Student: The target is a DUF4242 domain-containing protein from Candidatus Curtissbacteria.

Target sequence: MPFFIGVHKFPQALSDEEIEGKWAKYKQSCATLGIKPVKLHYNGAKASAFCETEASSEEEVTKAHEAAGLTVDEVIETKAAAKI

Starting minibinder: MKSKYDQIFNKLGFKIEDEGEWPIELDQAFAAYLDEKGEPETADEGIQFLIDFLRKVAEEEESE

The predicted pose of the binder on its target:
């Protein structure tokens, strides 16, 4: 299954709690869509996060963000699971 | 126990939620890129470093 990394740049710094809440909603959206949220790396003071998802397509990752009420600046597909 | 990517970003002040794994191929590519470019020293450098890496990976996939 393709592996996607979503790049997030927030308009302002966020608390850890705020970011962690967004991740929890995203995970719920992923479960509804049948895709796998893998992990999140975040730095609220830098208003930055990188979310990591296994999905069949970029559209699924985008839809999961939308369903959770989140934005994402860029979704990058990696072929690690599909290529040697 | 944890990938090179996780270690570097933790050192730069990034927190990790959940403990999923990068695919092994991606982790190996990141380790090689890190060896080539050197470790980022600040959170701002780390953010750009990762973005540059990911864009390079996407570019290489397109070539194949």
């Amino acid at each position: 299954m393709p592996f996607f990394i979503g790049v997030h740049k927030f308009p302002q710094a966020l608390s850890d709690e705020e970011i962690e809440g967004k991740w929890a909603k995203y995970k719920q959206s992923c479960a509804t869509l049948g895709i796998k949220p893998v992990k999140l790396h975040y730095n609220g003071a830098k208003a930055s996060a990188f979310c990591e998802t296994e999905a069949s397509s970029e559209e699924e990752v985008t839809k999961a963000h939308e369903a959770a009420g989140l934005t994402v600046d860029e979704v990058i597909e990696t072929k690690a699971a599909a290529k040697i | 126990m944890k990938s090179k990517y996780d270690q570097i970003f933790n050192k730069l002040g990034f927190k990790i939620e959940d403990e999923g794994e990068w695919p092994i191929e991606l982790d190996q590519a990141f380790a090689a890129y890190l060896d080539e470019k050197g470790e980022p020293e600040t959170a701002d450098e780390g953010i750009q470093f990762l973005i540059d890496f990911l864009r390079k990976v996407a570019e290489e996939e397109e070539s194949e």

Tutor: All structures and effects on binding here are computed by a model, not measured.

Student: What does D18P/I51A do? Binder D18 hydrogen-bonds to target W23 and forms a salt bridge with K27, while binder I51 rests on target V7 and F50.

Tutor: It ranks worse. Proline only grazes target V38 and K39, and alanine hardly reaches target I76. Either the lost polar bonds or the reduced hydrophobic packing could be responsible.

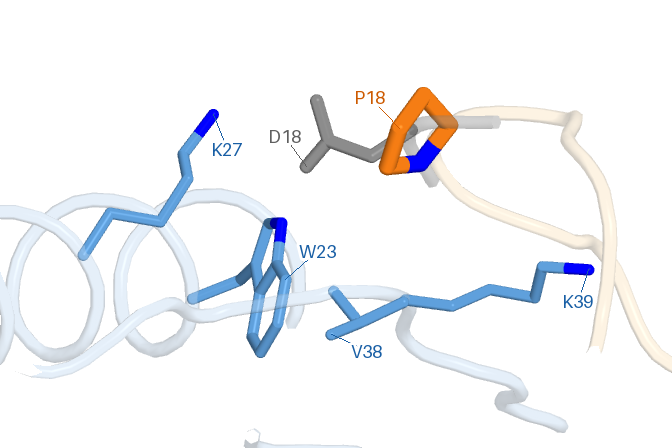
D18P with target W23, K27, V38 and K39, the old side chain in gray, the new in orange and target residues in blue. Here and below, any dashes link polar atoms that lie close in one sampled model; some don't hold up in repeat predictions, and the text doesn't count them.

Student: And E17M? This loop glutamate lies against target W23 and L40, close to the like-charged E20.

Tutor: It is predicted to be tolerated, with no gain, so the starting design stays. Methionine keeps a backbone hydrogen bond to target L40 and touches E20, W23, L40 and Y42. Removing the repulsion is apparently not enough.

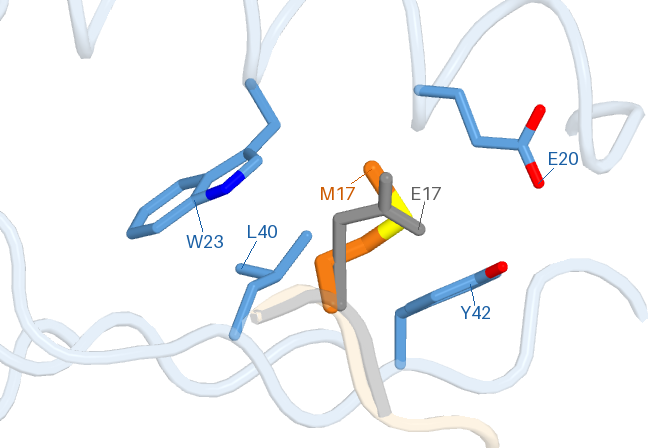
E17M with target E20, W23, L40 and Y42.

Student: What about E19L/D44Y? Binder E19 skims target V38, and D44, in helix 3, forms a salt bridge with target K46.

Tutor: The predicted effect is strongly negative. The binder cannot be placed reliably, so there are no new contacts to explain why.

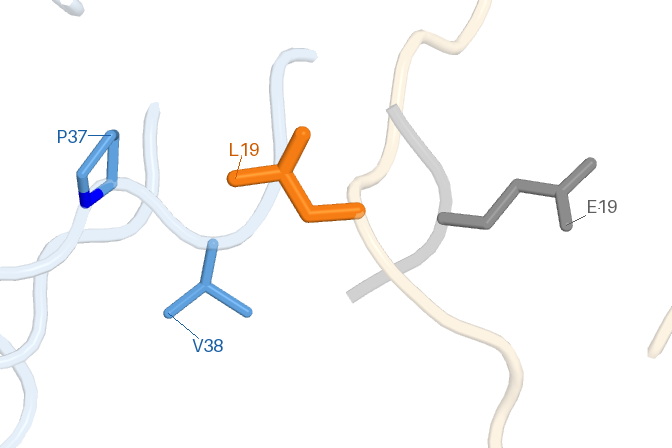
E19L with target P37 and V38.

Student: Next is K15M/L54Y. Binder K15, in the loop, pairs with target D16 and lies on Y42. Binder L54, in helix 3, touches target I5 and I76.

Tutor: It ranks about the same and is not kept. Methionine loses the salt bridge but holds target Y42, including a backbone hydrogen bond. Tyrosine meets target I5 and F50 and hydrogen-bonds to E52. Gains and losses may cancel.

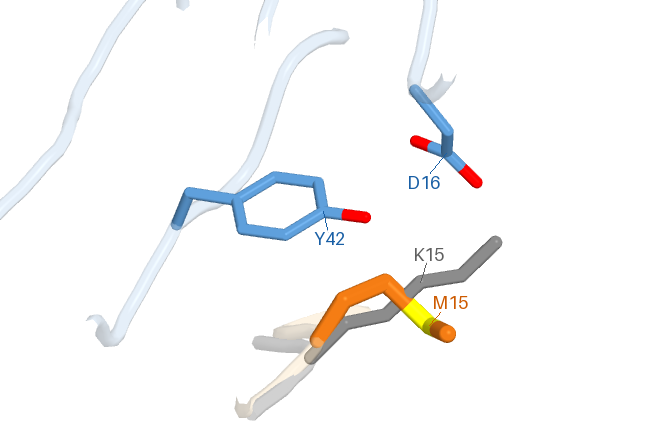
K15M with target D16 and Y42.

Student: How about Y5I/K15P? It changes that same lysine and binder Y5, in helix 1, which hydrogen-bonds to target H41 and E52.

Tutor: The modelled interaction gets weaker. Isoleucine finds no stable contact, and proline touches target Y42 without the backbone bond or the salt bridge to D16. Either mutation could carry the cost.

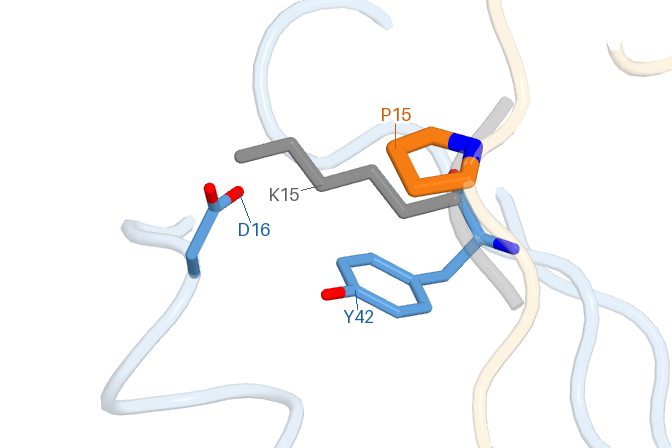
K15P with target D16 and Y42.

Student: And K15R/R55K? These binder residues form salt bridges with target D16 and E74, respectively.

Tutor: Predicted binding is essentially unchanged, so the starting design remains. Both bridges survive, as seems reasonable for swaps that preserve positive charge.

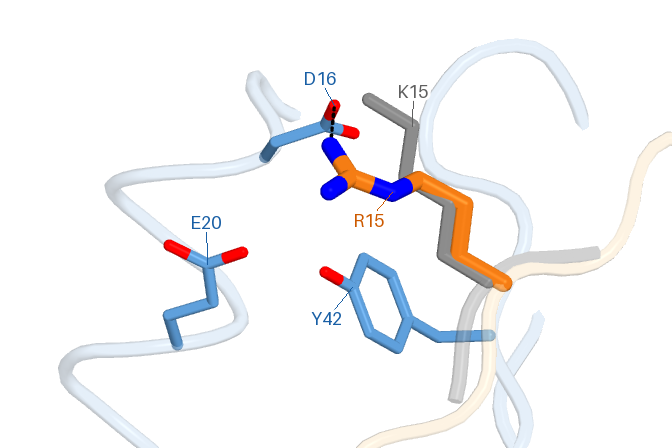
K15R with target D16, E20 and Y42.

Student: What does Y5F do? It removes the hydroxyl from the tyrosine bonded to target H41 and E52.

Tutor: The predicted effect is neutral, and it is not adopted. Phenylalanine still leans on target H41, suggesting that those hydrogen bonds are dispensable while the ring remains.

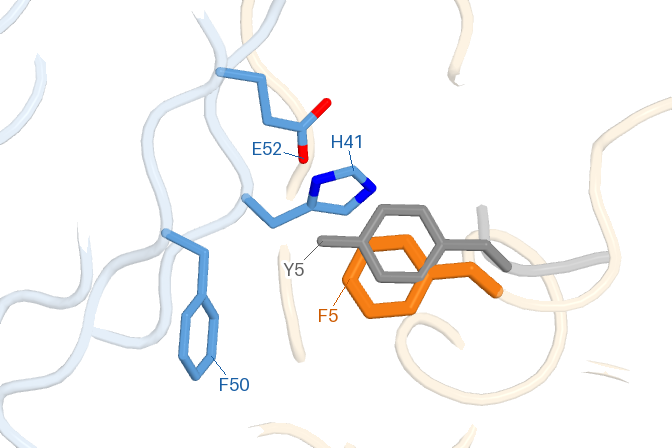
Y5F with target H41, F50 and E52.

Student: This round is E17M/E64Q. Binder E17 sits near target E20, and the terminal E64 only brushes target K83.

Tutor: It ranks better and becomes the best design so far. Methionine contacts target E20, W23, L40 and Y42, while glutamine hydrogen-bonds to target K83. Binder A29 and F53 also pick up target A81 and I84. Since E17M alone is neutral, E64Q seems to make the difference, alone or with methionine, perhaps by securing the target's C-terminal end.

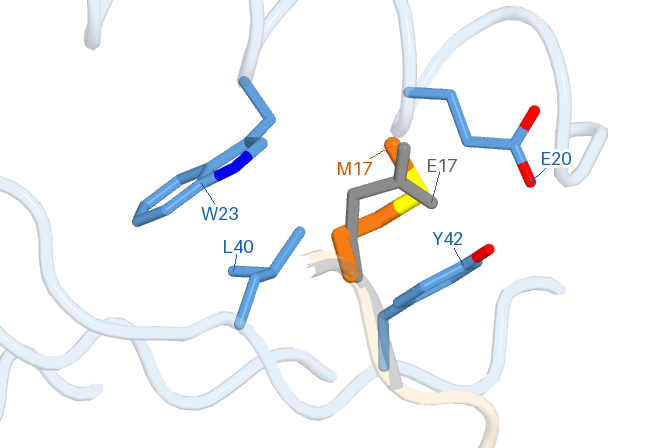
E17M with target E20, W23, L40 and Y42.

Student: On that new background, what about K15P alone? The lysine still contacts target D16 and Y42.

Tutor: It is predicted to diminish binding. Proline keeps the backbone bond to target Y42 but loses the salt bridge. K15M also loses that bridge in a neutral pair, so proline's rigidity may contribute.

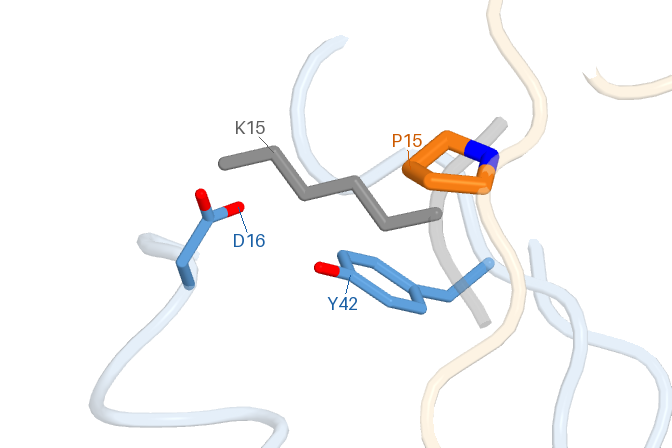
K15P with target D16 and Y42.

Student: And F14Y/E60K? Binder F14, in the loop, nestles among target H41, Y42, N43 and F50. Binder E60, in helix 3, touches target A80, K83 and I84.

Tutor: The pair ranks worse. Tyrosine keeps its neighbors and adds a hydrogen bond to target S48, but lysine makes no lasting contact. Repulsion from target K83 is plausible, though the added hydroxyl may also have a cost.

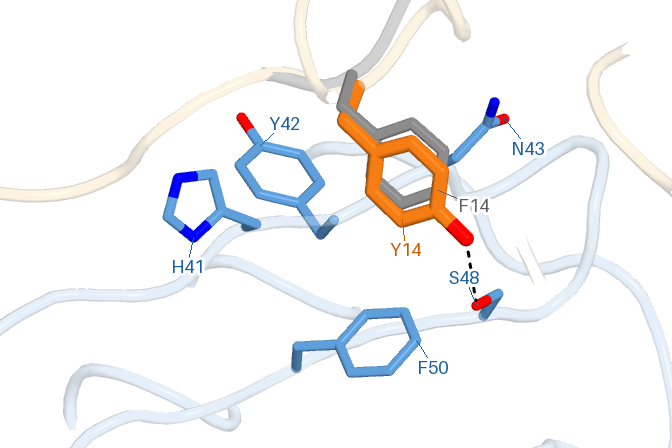
F14Y with target H41, Y42, N43, S48 and F50.

Student: What happens with K15P/W22M? Besides the lysine paired with target D16, it replaces a loop tryptophan that contacts target F3 and I5 and hydrogen-bonds to E52.

Tutor: The modelled interaction gets stronger, and both mutations are carried forward. Proline holds target Y42 as before, methionine touches only target F3, and binder Y5 now reaches target I5. Because K15P alone ranks worse, W22M appears responsible, possibly by making room for helix 1 to settle differently.

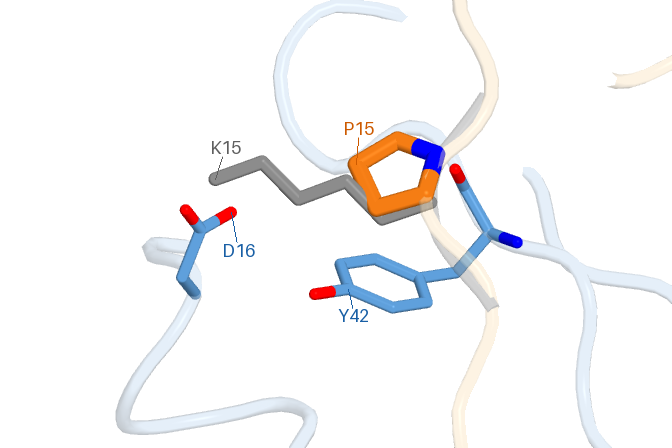
K15P with target D16 and Y42.

Student: Next is D18F/A58I. Binder D18 engages target W23, K27 and K39, and A58, in helix 3, sits against target I76.

Tutor: This is predicted to be severely damaging. No trustworthy bound arrangement emerges. Losing the aspartate's polar bonds may matter, but the two mutations cannot be separated.

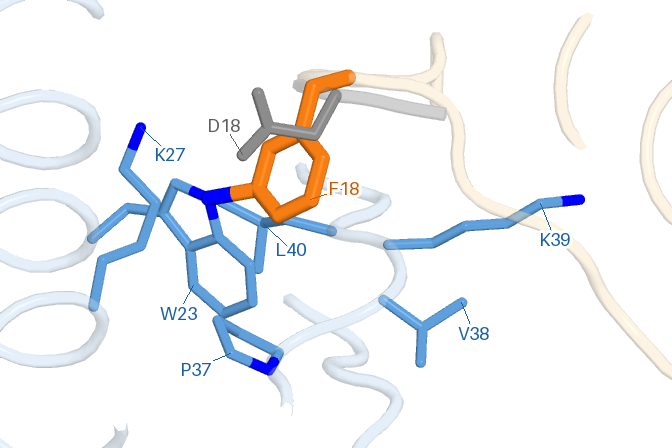
D18F with target W23, K27, P37, V38, K39 and L40.

Student: And D18P/M22A, changing that aspartate along with the methionine on target F3?

Tutor: It ranks far below the best design so far. Alanine still reaches target F3, but proline gives up target W23 and K27 and scarcely meets V38 and K39. That again points toward binder D18, although the smaller residue at 22 may contribute.

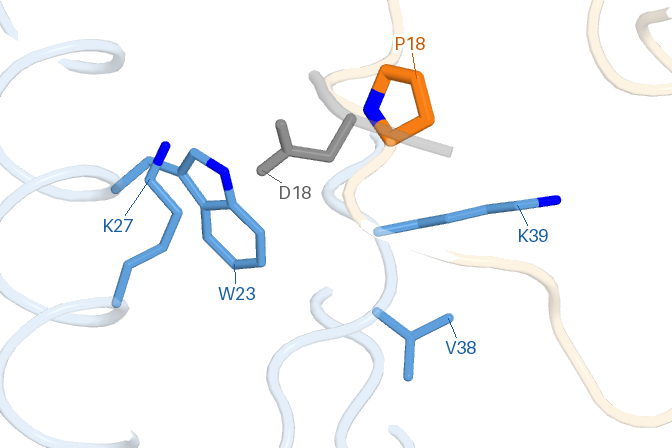
D18P with target W23, K27, V38 and K39.

Student: What about L54I? The leucine now lies against target I5, F50 and I76.

Tutor: The modelled interaction gets much weaker. Isoleucine keeps those partners and adds target V7, so its contacts do not explain the drop. Its branching next to the backbone may suit the helix poorly.

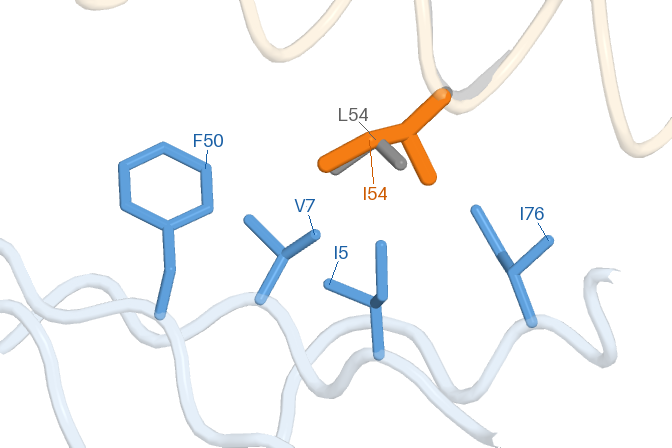
L54I with target I5, V7, F50 and I76.

Student: And A58K, replacing the alanine beside target I76?

Tutor: It is predicted to boost binding greatly, giving a new best design so far. Lysine itself only grazes target I76, which does not explain the gain. Elsewhere, the backbones of binder G13 and G20 gain hydrogen bonds to target N43 and V38, so the effect may be indirect.

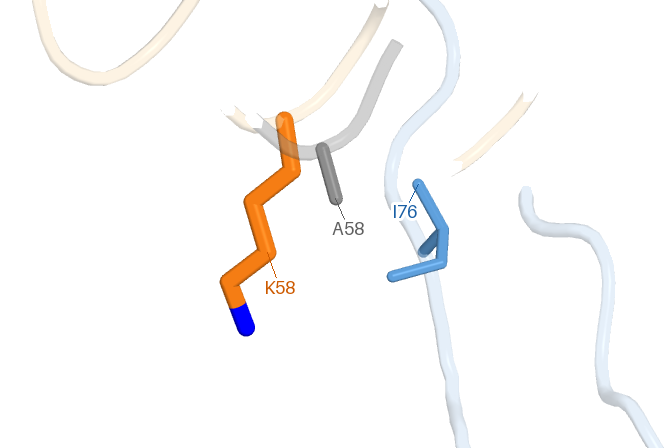
A58K with target I76.

Student: What does M17Q/F53K do? Binder M17 contacts target I19, E20, W23, L40 and Y42, and F53, in helix 3, rests on target I84.

Tutor: It ranks far worse. The predicted complex is too uncertain to assign contacts. Both mutations put polar groups against largely hydrophobic surfaces, so either could be at fault.

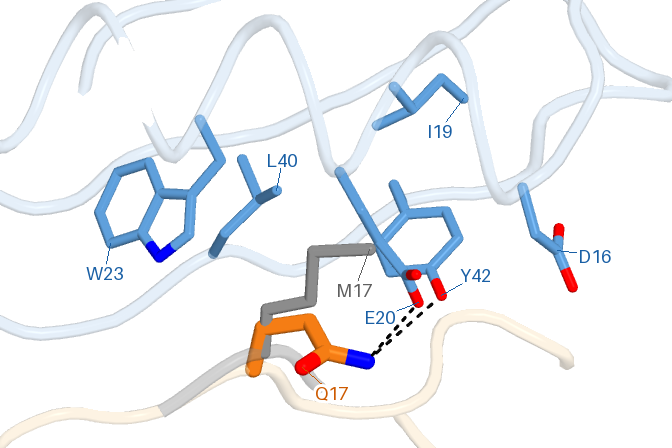
M17Q with target D16, I19, E20, W23, L40 and Y42.

Student: Which design is best overall?

Tutor: The one carrying K15P/E17M/W22M/A58K/E64Q. It ranks far better than the start, and its interface is predicted with confidence.

Final sequence: MKSKYDQIFNKLGFPIMDEGEMPIELDQAFAAYLDEKGEPETADEGIQFLIDFLRKVKEEEESQ

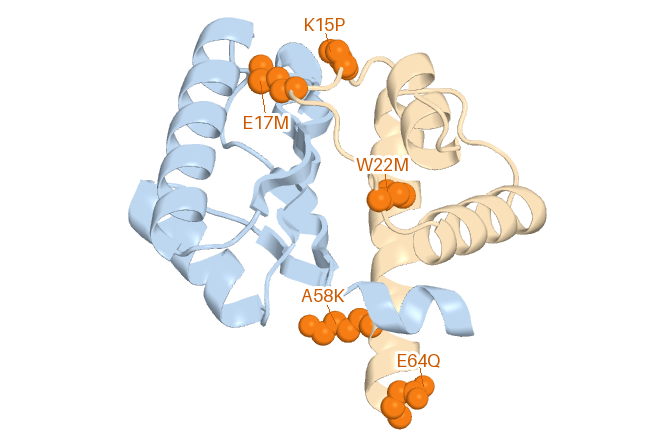
The final complex, with the target in pale blue, the binder in pale orange and the changed side chains as orange spheres.

Student: So what does this target want from a binder?

Tutor: The predictions favor a loop running along the target's strand, with binder positions 15, 17 and 20 making backbone hydrogen bonds to target Y42, L40 and V38. The favored loop has phenylalanine at 14, methionine at 17, and aspartate at 18 facing target W23 and K27. Methionine is preferred to tryptophan at 22, at least alongside proline at 15, which is unfavorable by itself. At binder position 5, an aromatic ring against target H41 seems sufficient.

In helix 3, binder I47, L50 and L54 cover the hydrophobic patch around target I5, F50 and I76, and lysine is favored at 58 for unclear reasons. Binder F53, E60 and Q64 hold the target's C-terminal end through packing and a hydrogen bond.

The clearest thing to avoid is isoleucine at 54. The predictions also disfavor replacing binder D18, shrinking I51, and the pairs E19L/D44Y, F14Y/E60K and M17Q/F53K, though all that evidence comes from mutations made together.